The target is a rhodanese-like domain-containing protein from Mucilaginibacter, possibly a single domain of it.

Target sequence: MDCTTVISALSAGFQLSGSTAKLPVIFNIGVVEDIKGAIHIGAASEAGNLRKLRVAVKPLPKNTPIVIYCGCCPFAKCPNAKPAFSELKALGYTQVKMLNLPTNLNTDWTAKGYPLKAK

Starting nanobody (VHH), numbered sequentially along the chain: QVQLQESGGGLVQAGGSLRLSCTASGRTSSIDLMGWFRQAPGKDREFVAAILLSSDETDNAGSVKGRFTISRDNAKNTVYLQMNSLKPEDTAVYYCAARKPSYYNRGSDYDYWGQGTQVTVSS

Predicted starting complex, target first:
Amino acid sequence: MDCTTVISALSAGFQLSGSTAKLPVIFNIGVVEDIKGAIHIGAASEAGNLRKLRVAVKPLPKNTPIVIYCGCCPFAKCPNAKPAFSELKALGYTQVKMLNLPTNLNTDWTAKGYPLKAK
Amino acid sequence: QVQLQESGGGLVQAGGSLRLSCTASGRTSSIDLMGWFRQAPGKDREFVAAILLSSDETDNAGSVKGRFTISRDNAKNTVYLQMNSLKPEDTAVYYCAARKPSYYNRGSDYDYWGQGTQVTVSS
Repeated sequence: MDCTTVISALSAGFQLSGSTAKLPVIFNIGVVEDIKGAIHIGAASEAGNLRKLRVAVKPLPKNTPIVIYCGCCPFAKCPNAKPAFSELKALGYTQVKMLNLPTNLNTDWTAKGYPLKAK
Repeated sequence: QVQLQESGGGLVQAGGSLRLSCTASGRTSSIDLMGWFRQAPGKDREFVAAILLSSDETDNAGSVKGRFTISRDNAKNTVYLQMNSLKPEDTAVYYCAARKPSYYNRGSDYDYWGQGTQVTVSS
């Protein structure tokens, strides 16, 4: 996966910490907590959740900025990342990025004080 | 309250360089994230670059990667954006932003903004 398909936690965290910036559509495609603004899909390695993702993106223009994340483990090892990314690319979405969590959500997001979805 | 003041904007030829500065004053001790957004006429404000002050970790938007560099001078509460190889597409008002960490969704005002500085790149 090249650098144009990845967004760093720092970049995403900075953007999500404000109330005024235009945000991408964010999908939680794993089993971890939702970050601010995320739409919860669930583990994309499961066919039911992958179908849920397909339904969720259907109304979006193909050039919509989309971010996906799983966060259980390093994203390179996440079983949910490839199915979700491959599905969105196959459906023709051209602006899909993966949130780079090198270790996990807690270490790379929550411990840094980056925003979670409000309860 | 935190106040941010940008400087360094102006008119420059394509291929040229500019360095923007943002100086923070007031109650700056809780600020850990600083960076830049830009807004071209008729477009949404977009992310440019950020720096995490506790570690000096930085990142840039893909559209400016390799051309813009964010840095800081901790002694002066100042963050810089070095803008090289400028293109007409970089023409925008550039805004400095500063933010507090959000822990466990504790509600508080996370963002402070400067007034903006105009950068115009002519071809």

All structures and binding outcomes described here were computed, and none was measured in an experiment.

Trial 1 made the change A97P in CDR3 of the starting design, which served as the first template. The alanine had rested against target F14. The variant ranked higher and became the template. Proline only grazed F14, but binder R99 gained a hydrogen bond to the backbone of target S19. Since proline restricts the backbone, it may have helped by setting the course of the loop just ahead of R99.

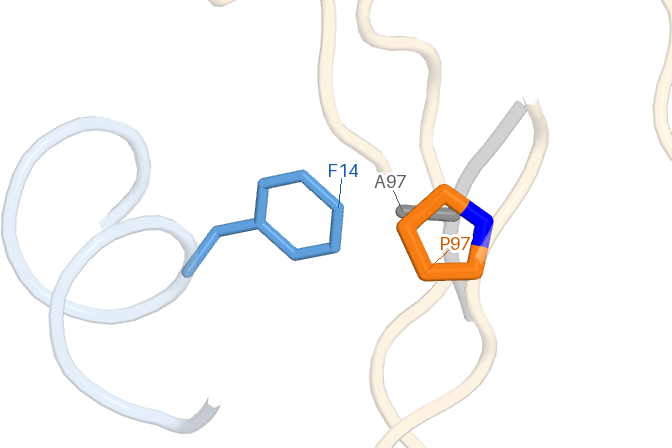
A97P beside target F14, with the old side chain in gray, the new one in orange and target residues in blue. Throughout, dashed lines are the polar contacts of just the one model drawn; the text counts only contacts that most of the models share.

Trial 2 tested I51L in CDR2, where the isoleucine made only glancing contact with target L10. The modelled interaction got weaker, so I51 stayed. Leucine was just as marginal to the interface, while binder R99 lost its hydrogen bond to the backbone of target S19. The local contacts do not explain that distant effect.

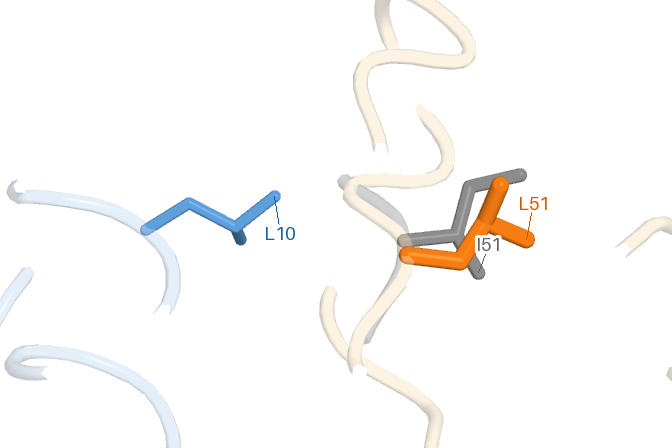
I51L shown with target L10.

Trial 3 combined E57Q+R99G. In CDR2, E57 had touched target L10 and formed a salt bridge with target K112. In CDR3, R99 had lain along target F14, S17 and G18 and hydrogen-bonded to the backbone of F14 and S19. The result was a large predicted loss, and the pair was dropped. The variant could not be placed reliably on the target. Glutamine cannot form a salt bridge and glycine has no side chain to replace arginine's, so either change could have been responsible.

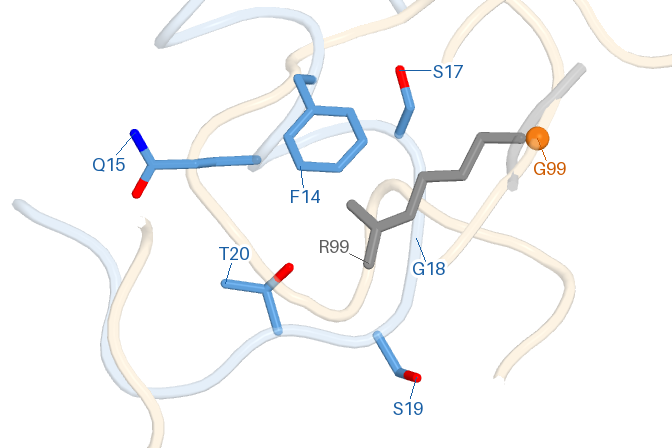
R99G overlaid on the template's pose, with target F14, Q15, S17, G18, S19 and T20.

Trial 4 changed neighbouring CDR1 residues with L33W+M34I. L33 had sat against the rings of target F14 and Y114, whereas M34 only brushed F14. This variant ranked far worse and was discarded. Tryptophan kept both aromatic contacts and also reached target L10 and G13, and I34 remained peripheral. However, binder A50 lost contact with target L10, and binder S102 lost its hydrogen bonding to the backbone of target G113. The bulky indole may have pushed nearby parts of the interface apart, though M34I was not tested separately.

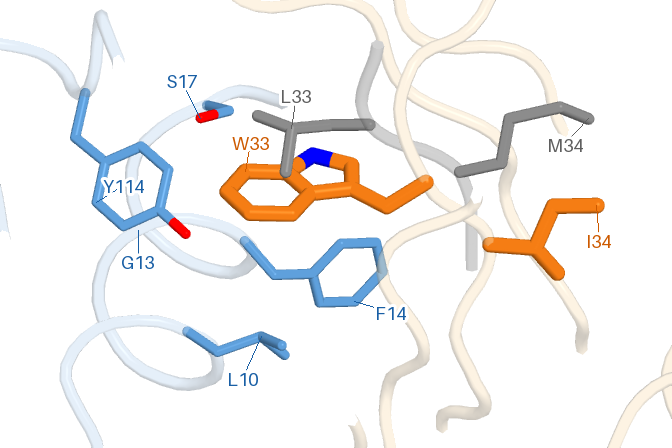
L33W+M34I with target L10, G13, F14, S17 and Y114.

In trial 5, L33I+R99S altered the CDR1 leucine lying against target F14 and Y114, and the CDR3 arginine bonded to the backbone of target F14 and S19. The variant was predicted to bind much more weakly, and the template was retained. No dependable binding arrangement emerged. Isoleucine preserves leucine's size and hydrophobicity, while serine gives up arginine's reach and charge. That made R99S the likelier cause, although this trial could not separate the two.

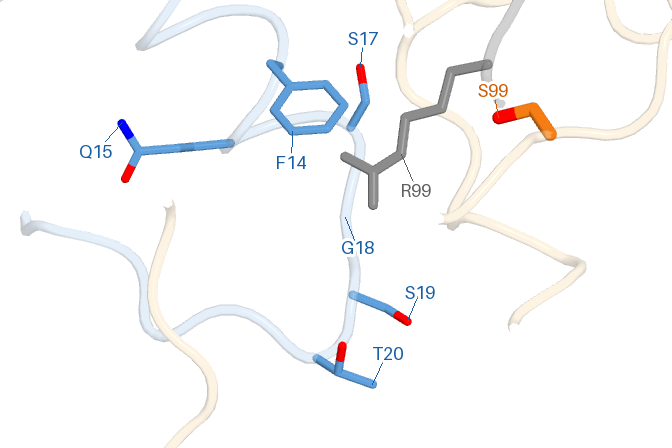
R99S with target F14, Q15, S17, G18, S19 and T20.

Trial 6 introduced L33Y+A50M. Binder L33 had contacted target F14 and Y114, and A50 in CDR2 had contacted target L10 and F14. The pair ranked far lower and was not kept. Its position on the target was too uncertain for contacts to be read. Both changes added bulk around the same target phenylalanine, so crowding is a plausible reason.

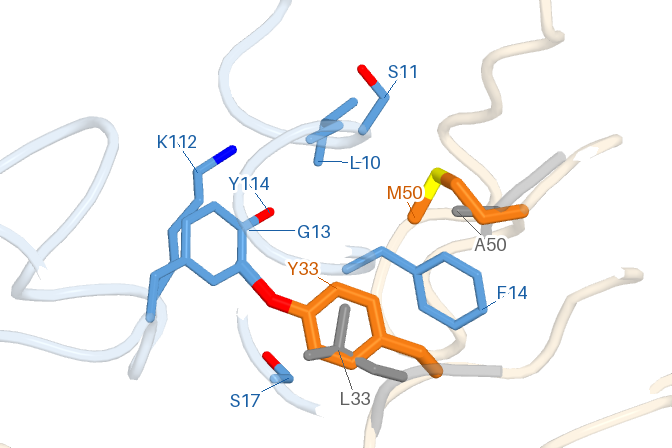
L33Y+A50M with target L10, S11, G13, F14, S17, K112 and Y114.

Trial 7 paired D59E+S102D. D59 in CDR2 had hydrogen-bonded to target S8 and S11. S102 in CDR3 had bonded to the backbone of target G113 and Y114 and touched target P115. The modelled interaction became much weaker, leaving the template unchanged. The prediction gave no trustworthy complex. Glutamate's extra carbon may have carried its carboxylate past the target serines, or aspartate at 102 may have put an unwelcome charge near backbone carbonyls.

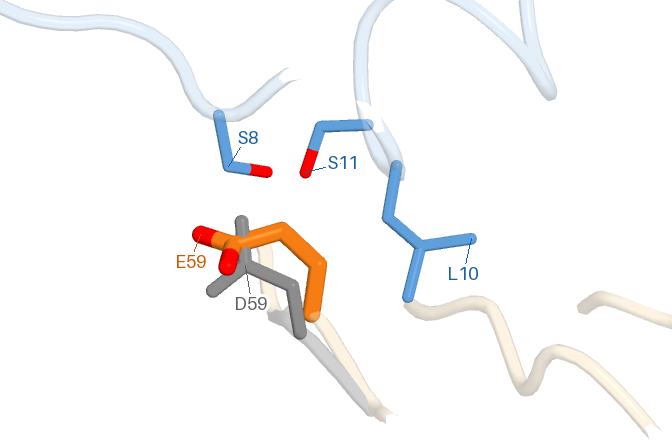
D59E overlaid on the template's pose, with target S8, L10 and S11.

Trial 8 replaced aspartates in CDR2 and CDR3 through D59H+D111S. D59 had been the hydrogen-bond partner of target S8 and S11, while D111 had lain against target G18 and S19 and bonded to S19, including its backbone. A large predicted loss followed, and neither change was kept. How the variant would sit on the target was unresolved. Histidine and serine can both form hydrogen bonds, but perhaps not with the geometry the carboxylates had provided; their separate effects are unknown.

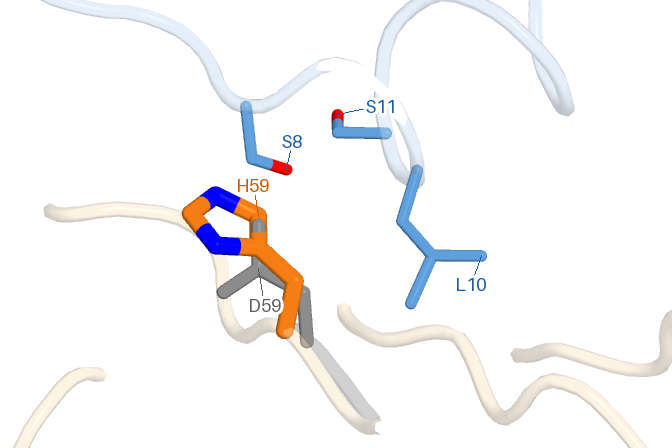
D59H with target S8, L10 and S11.

Trial 9 applied L33G+G35L within CDR1. L33 had met target F14 and Y114, and G35 had been at the edge of contact with F14. The design ranked far worse than the template and was set aside. It had no well-defined placement. Moving the leucine along the strand may have left a gap at position 33, crowded F14 at position 35, or both.

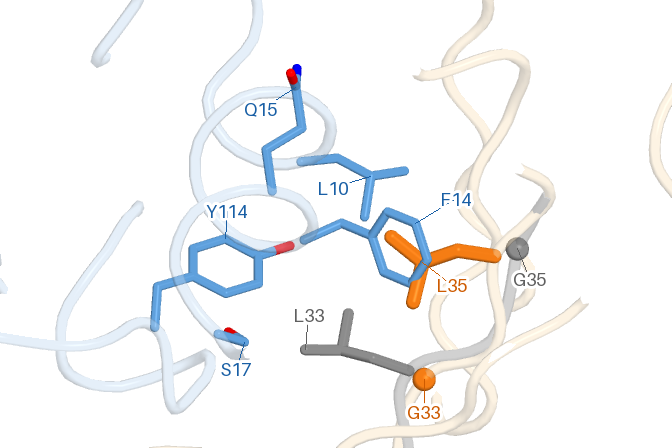
L33G+G35L overlaid on the template's pose, with target L10, F14, Q15, S17 and Y114.

Trial 10 made the single change D109Y in CDR3, where the aspartate had formed a salt bridge with target K36. The variant was predicted to bind far more weakly, so D109 remained. No reliable complex was obtained. A large neutral ring cannot replace that charge pairing, and it may also have disturbed the shape of the loop.

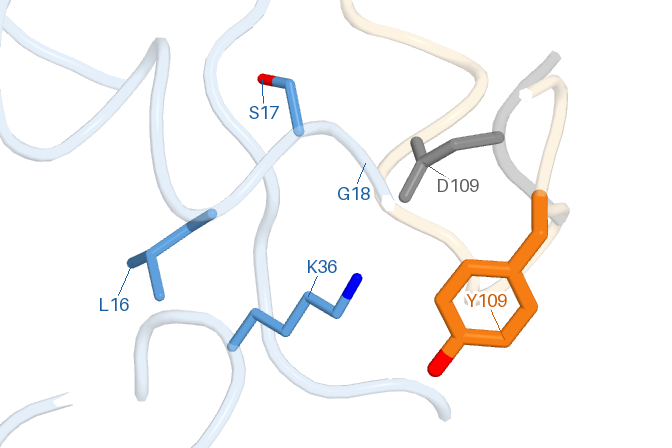
D109Y overlaid on the template's pose, with target L16, S17, G18 and K36.

Trial 11 brought together L33I+D111K. In CDR1, L33 had leaned on target F14 and Y114; in CDR3, D111 had touched target G18 and S19 and hydrogen-bonded to S19. The outcome was a predicted gain, and this design, still carrying A97P, became the template.

The nanobody shifted on the target. I33 kept both aromatic contacts and added target L10. K111 lay against target F14 and S17 and hydrogen-bonded to the backbone of F14, Q15 and S17. Binder R99 left target G18 and S19 and gained a hydrogen bond to target S17. Binder P97 and D59 settled against target F14 and S11, respectively, while framework F37 lost target T20. Lysine's positive tip is well suited to the exposed carbonyls at the end of a helix, which may explain its fit here. Isoleucine's wider hydrophobic contact could also have helped, and neither change was tested alone.

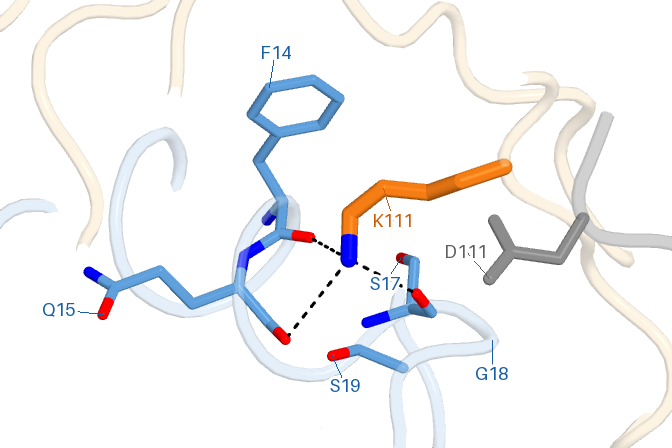
D111K with target F14, Q15, S17, G18 and S19.

Trial 12 tested A50Y in CDR2, where the alanine's methyl group met target L10 and F14. The modelled interaction got far weaker, and alanine was retained. The variant found no convincing position on the target. With the target helix already within reach of a methyl group, there was probably no room for a tyrosine ring.

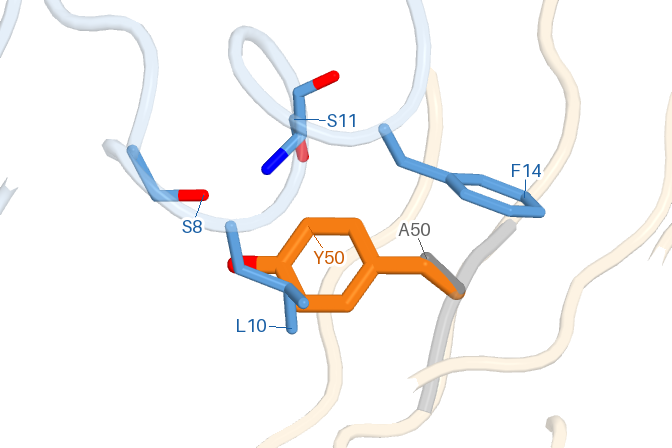
A50Y overlaid on the template's pose, with target S8, L10, S11 and F14.

Trial 13 tried A50V at the same CDR2 site against target L10 and F14. It ranked lower and was not adopted. Valine kept both contacts, but the salt bridge between framework D44 and target K22 disappeared, as did the hydrogen bond from binder K111 to the backbone of target Q15. Even this modest increase in size may have nudged the nanobody out of alignment, consistent with the larger loss for tyrosine.

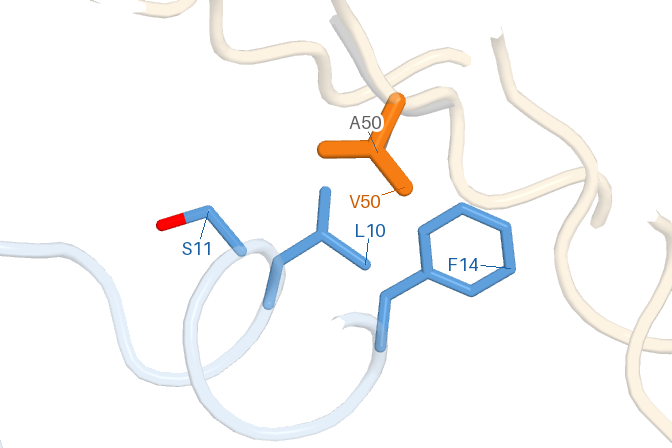
A50V with target L10, S11 and F14.

Trial 14 combined D32S+R99Y. D32 in CDR1 had only skimmed target K112. In the current template, R99 in CDR3 touched target F14, S17 and Y114 and hydrogen-bonded to S17 and to the backbone of target K112 and G113. The variant ranked far lower and was dropped. Its docking was too uncertain to interpret. Given how little D32 touched, the arginine's removal was the more probable cause, but the pair alone could not establish that.

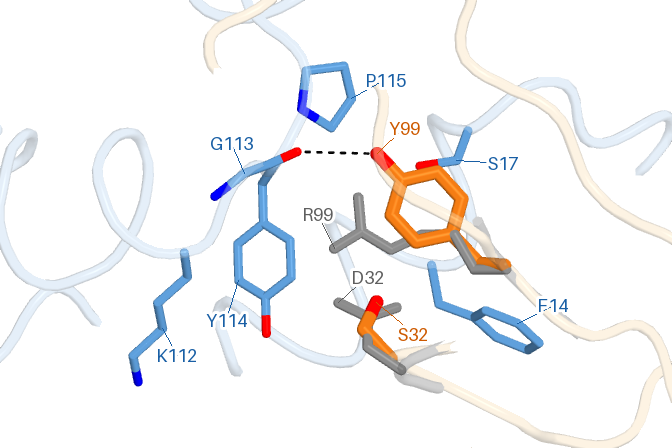
D32S+R99Y with target F14, S17, K112, G113, Y114 and P115.

Trial 15 made R99S on its own, replacing the CDR3 arginine that spanned from target F14 and S17 to the backbone of target K112 and G113. This gave a large predicted loss, so R99 stayed. The complex could not be modelled with confidence. Serine was presumably too short to bridge those parts of the target. The result also supported suspecting R99S in trial 5, although that trial used an earlier template.

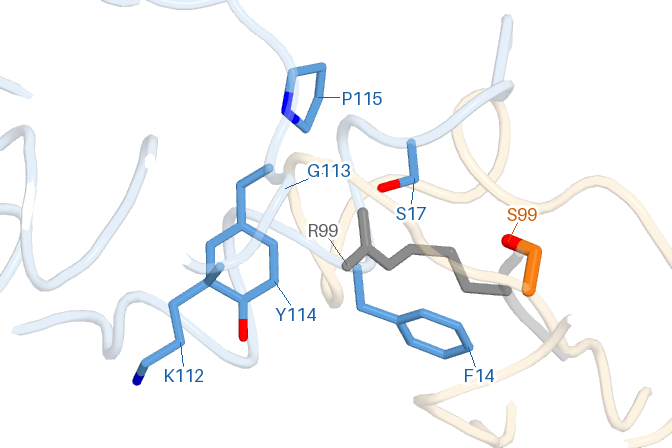
R99S overlaid on the template's pose, with target F14, S17, K112, G113, Y114 and P115.

Trial 16 changed CDR3 with R99H+D109Q. Both original residues had hydrogen-bonded to target S17. R99 also contacted target F14, Y114 and the K112–G113 backbone, and D109 touched target P115. The design was predicted to bind much more weakly and was not carried forward. No credible binding mode appeared. Histidine is shorter than arginine and usually neutral, and glutamine lacks aspartate's charge, so either could have disrupted the polar contacts around target S17.

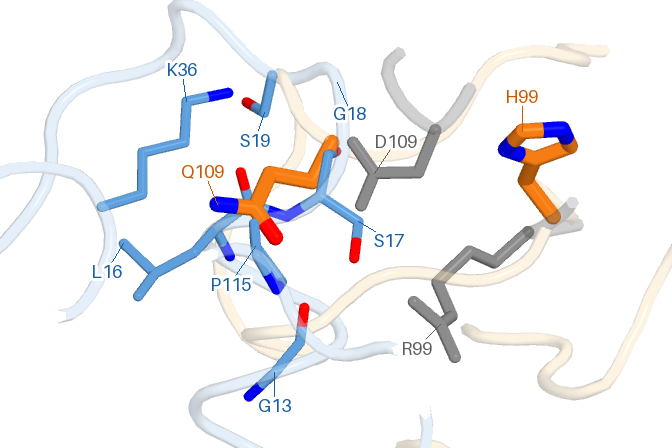
R99H+D109Q overlaid on the template's pose, with target G13, L16, S17, G18, S19, K36 and P115.

Trial 17 tested R99Y alone, at the CDR3 position that lay against target F14 and Y114 and bonded to target S17, K112 and G113. It ranked far worse, and the template stood. The variant's placement was again unreliable, showing that D32S was not needed for a loss like that in trial 14. Tyrosine offers bulk and a hydroxyl, but it apparently could not replace a flexible, charged side chain able to donate hydrogen bonds in several directions.

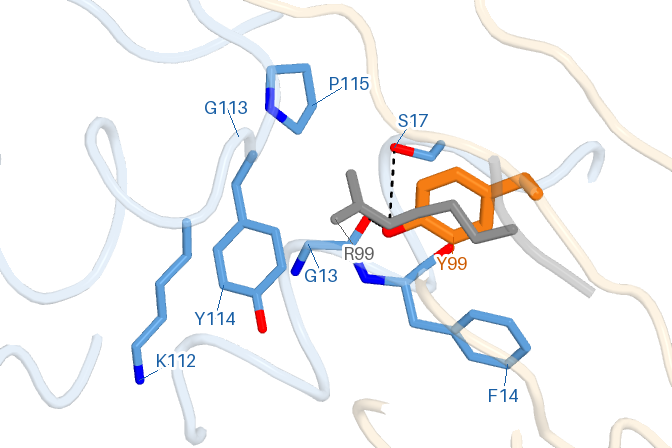
R99Y with target G13, F14, S17, K112, G113, Y114 and P115.

The best design overall came from trial 11 and carried L33I+A97P+D111K. It ranked far better than the starting nanobody, and its predicted interface was moderately confident.

Final sequence: QVQLQESGGGLVQAGGSLRLSCTASGRTSSIDIMGWFRQAPGKDREFVAAILLSSDETDNAGSVKGRFTISRDNAKNTVYLQMNSLKPEDTAVYYCPARKPSYYNRGSDYKYWGQGTQVTVSS

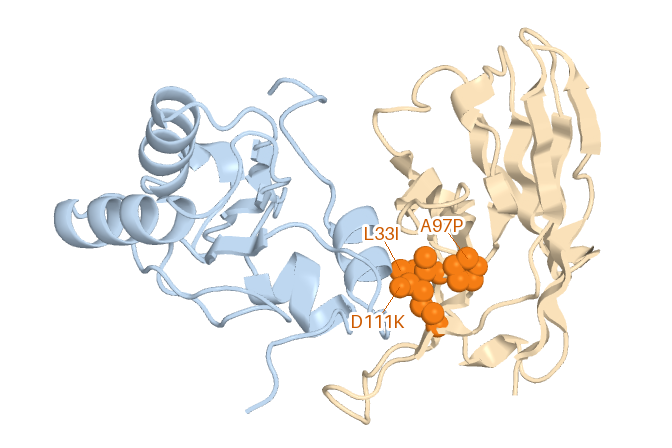
The whole final complex, with the target in pale blue, the binder in pale orange and side chains that differ from the start as orange spheres.

The predictions favored a close hydrophobic fit around target F14 and L10. Binder I33 and A50 touched both, framework F37 and F47 and CDR3 P97 helped enclose F14, and L52 and E57 lay against L10. The preferred side chains were a medium-sized aliphatic one at 33, alanine at 50 and proline at 97, with isoleucine ranking above leucine at 51.

Around that core, the predictions favored long, positively charged side chains that could reach the target backbone: binder R99 for target K112 and G113, and binder K111 for target F14, Q15 and S17. The support for R99 was direct, whereas K111 and I33 were only beneficial as a tested pair. Binder D59 and D109 supplied short acidic partners for target serines, S8 and S11 for the former and S17 for the latter, although D59 was only changed in combinations. Salt bridges from binder D44 to target K22 and from binder R106 to target E33 completed the modelled interface but were never tested directly.

On these predictions, a binder should avoid enlarging position 50, replacing R99 or putting tyrosine at 109. Aromatic residues or glycine at 33 also look unfavorable, with the caveat that each came with a second change.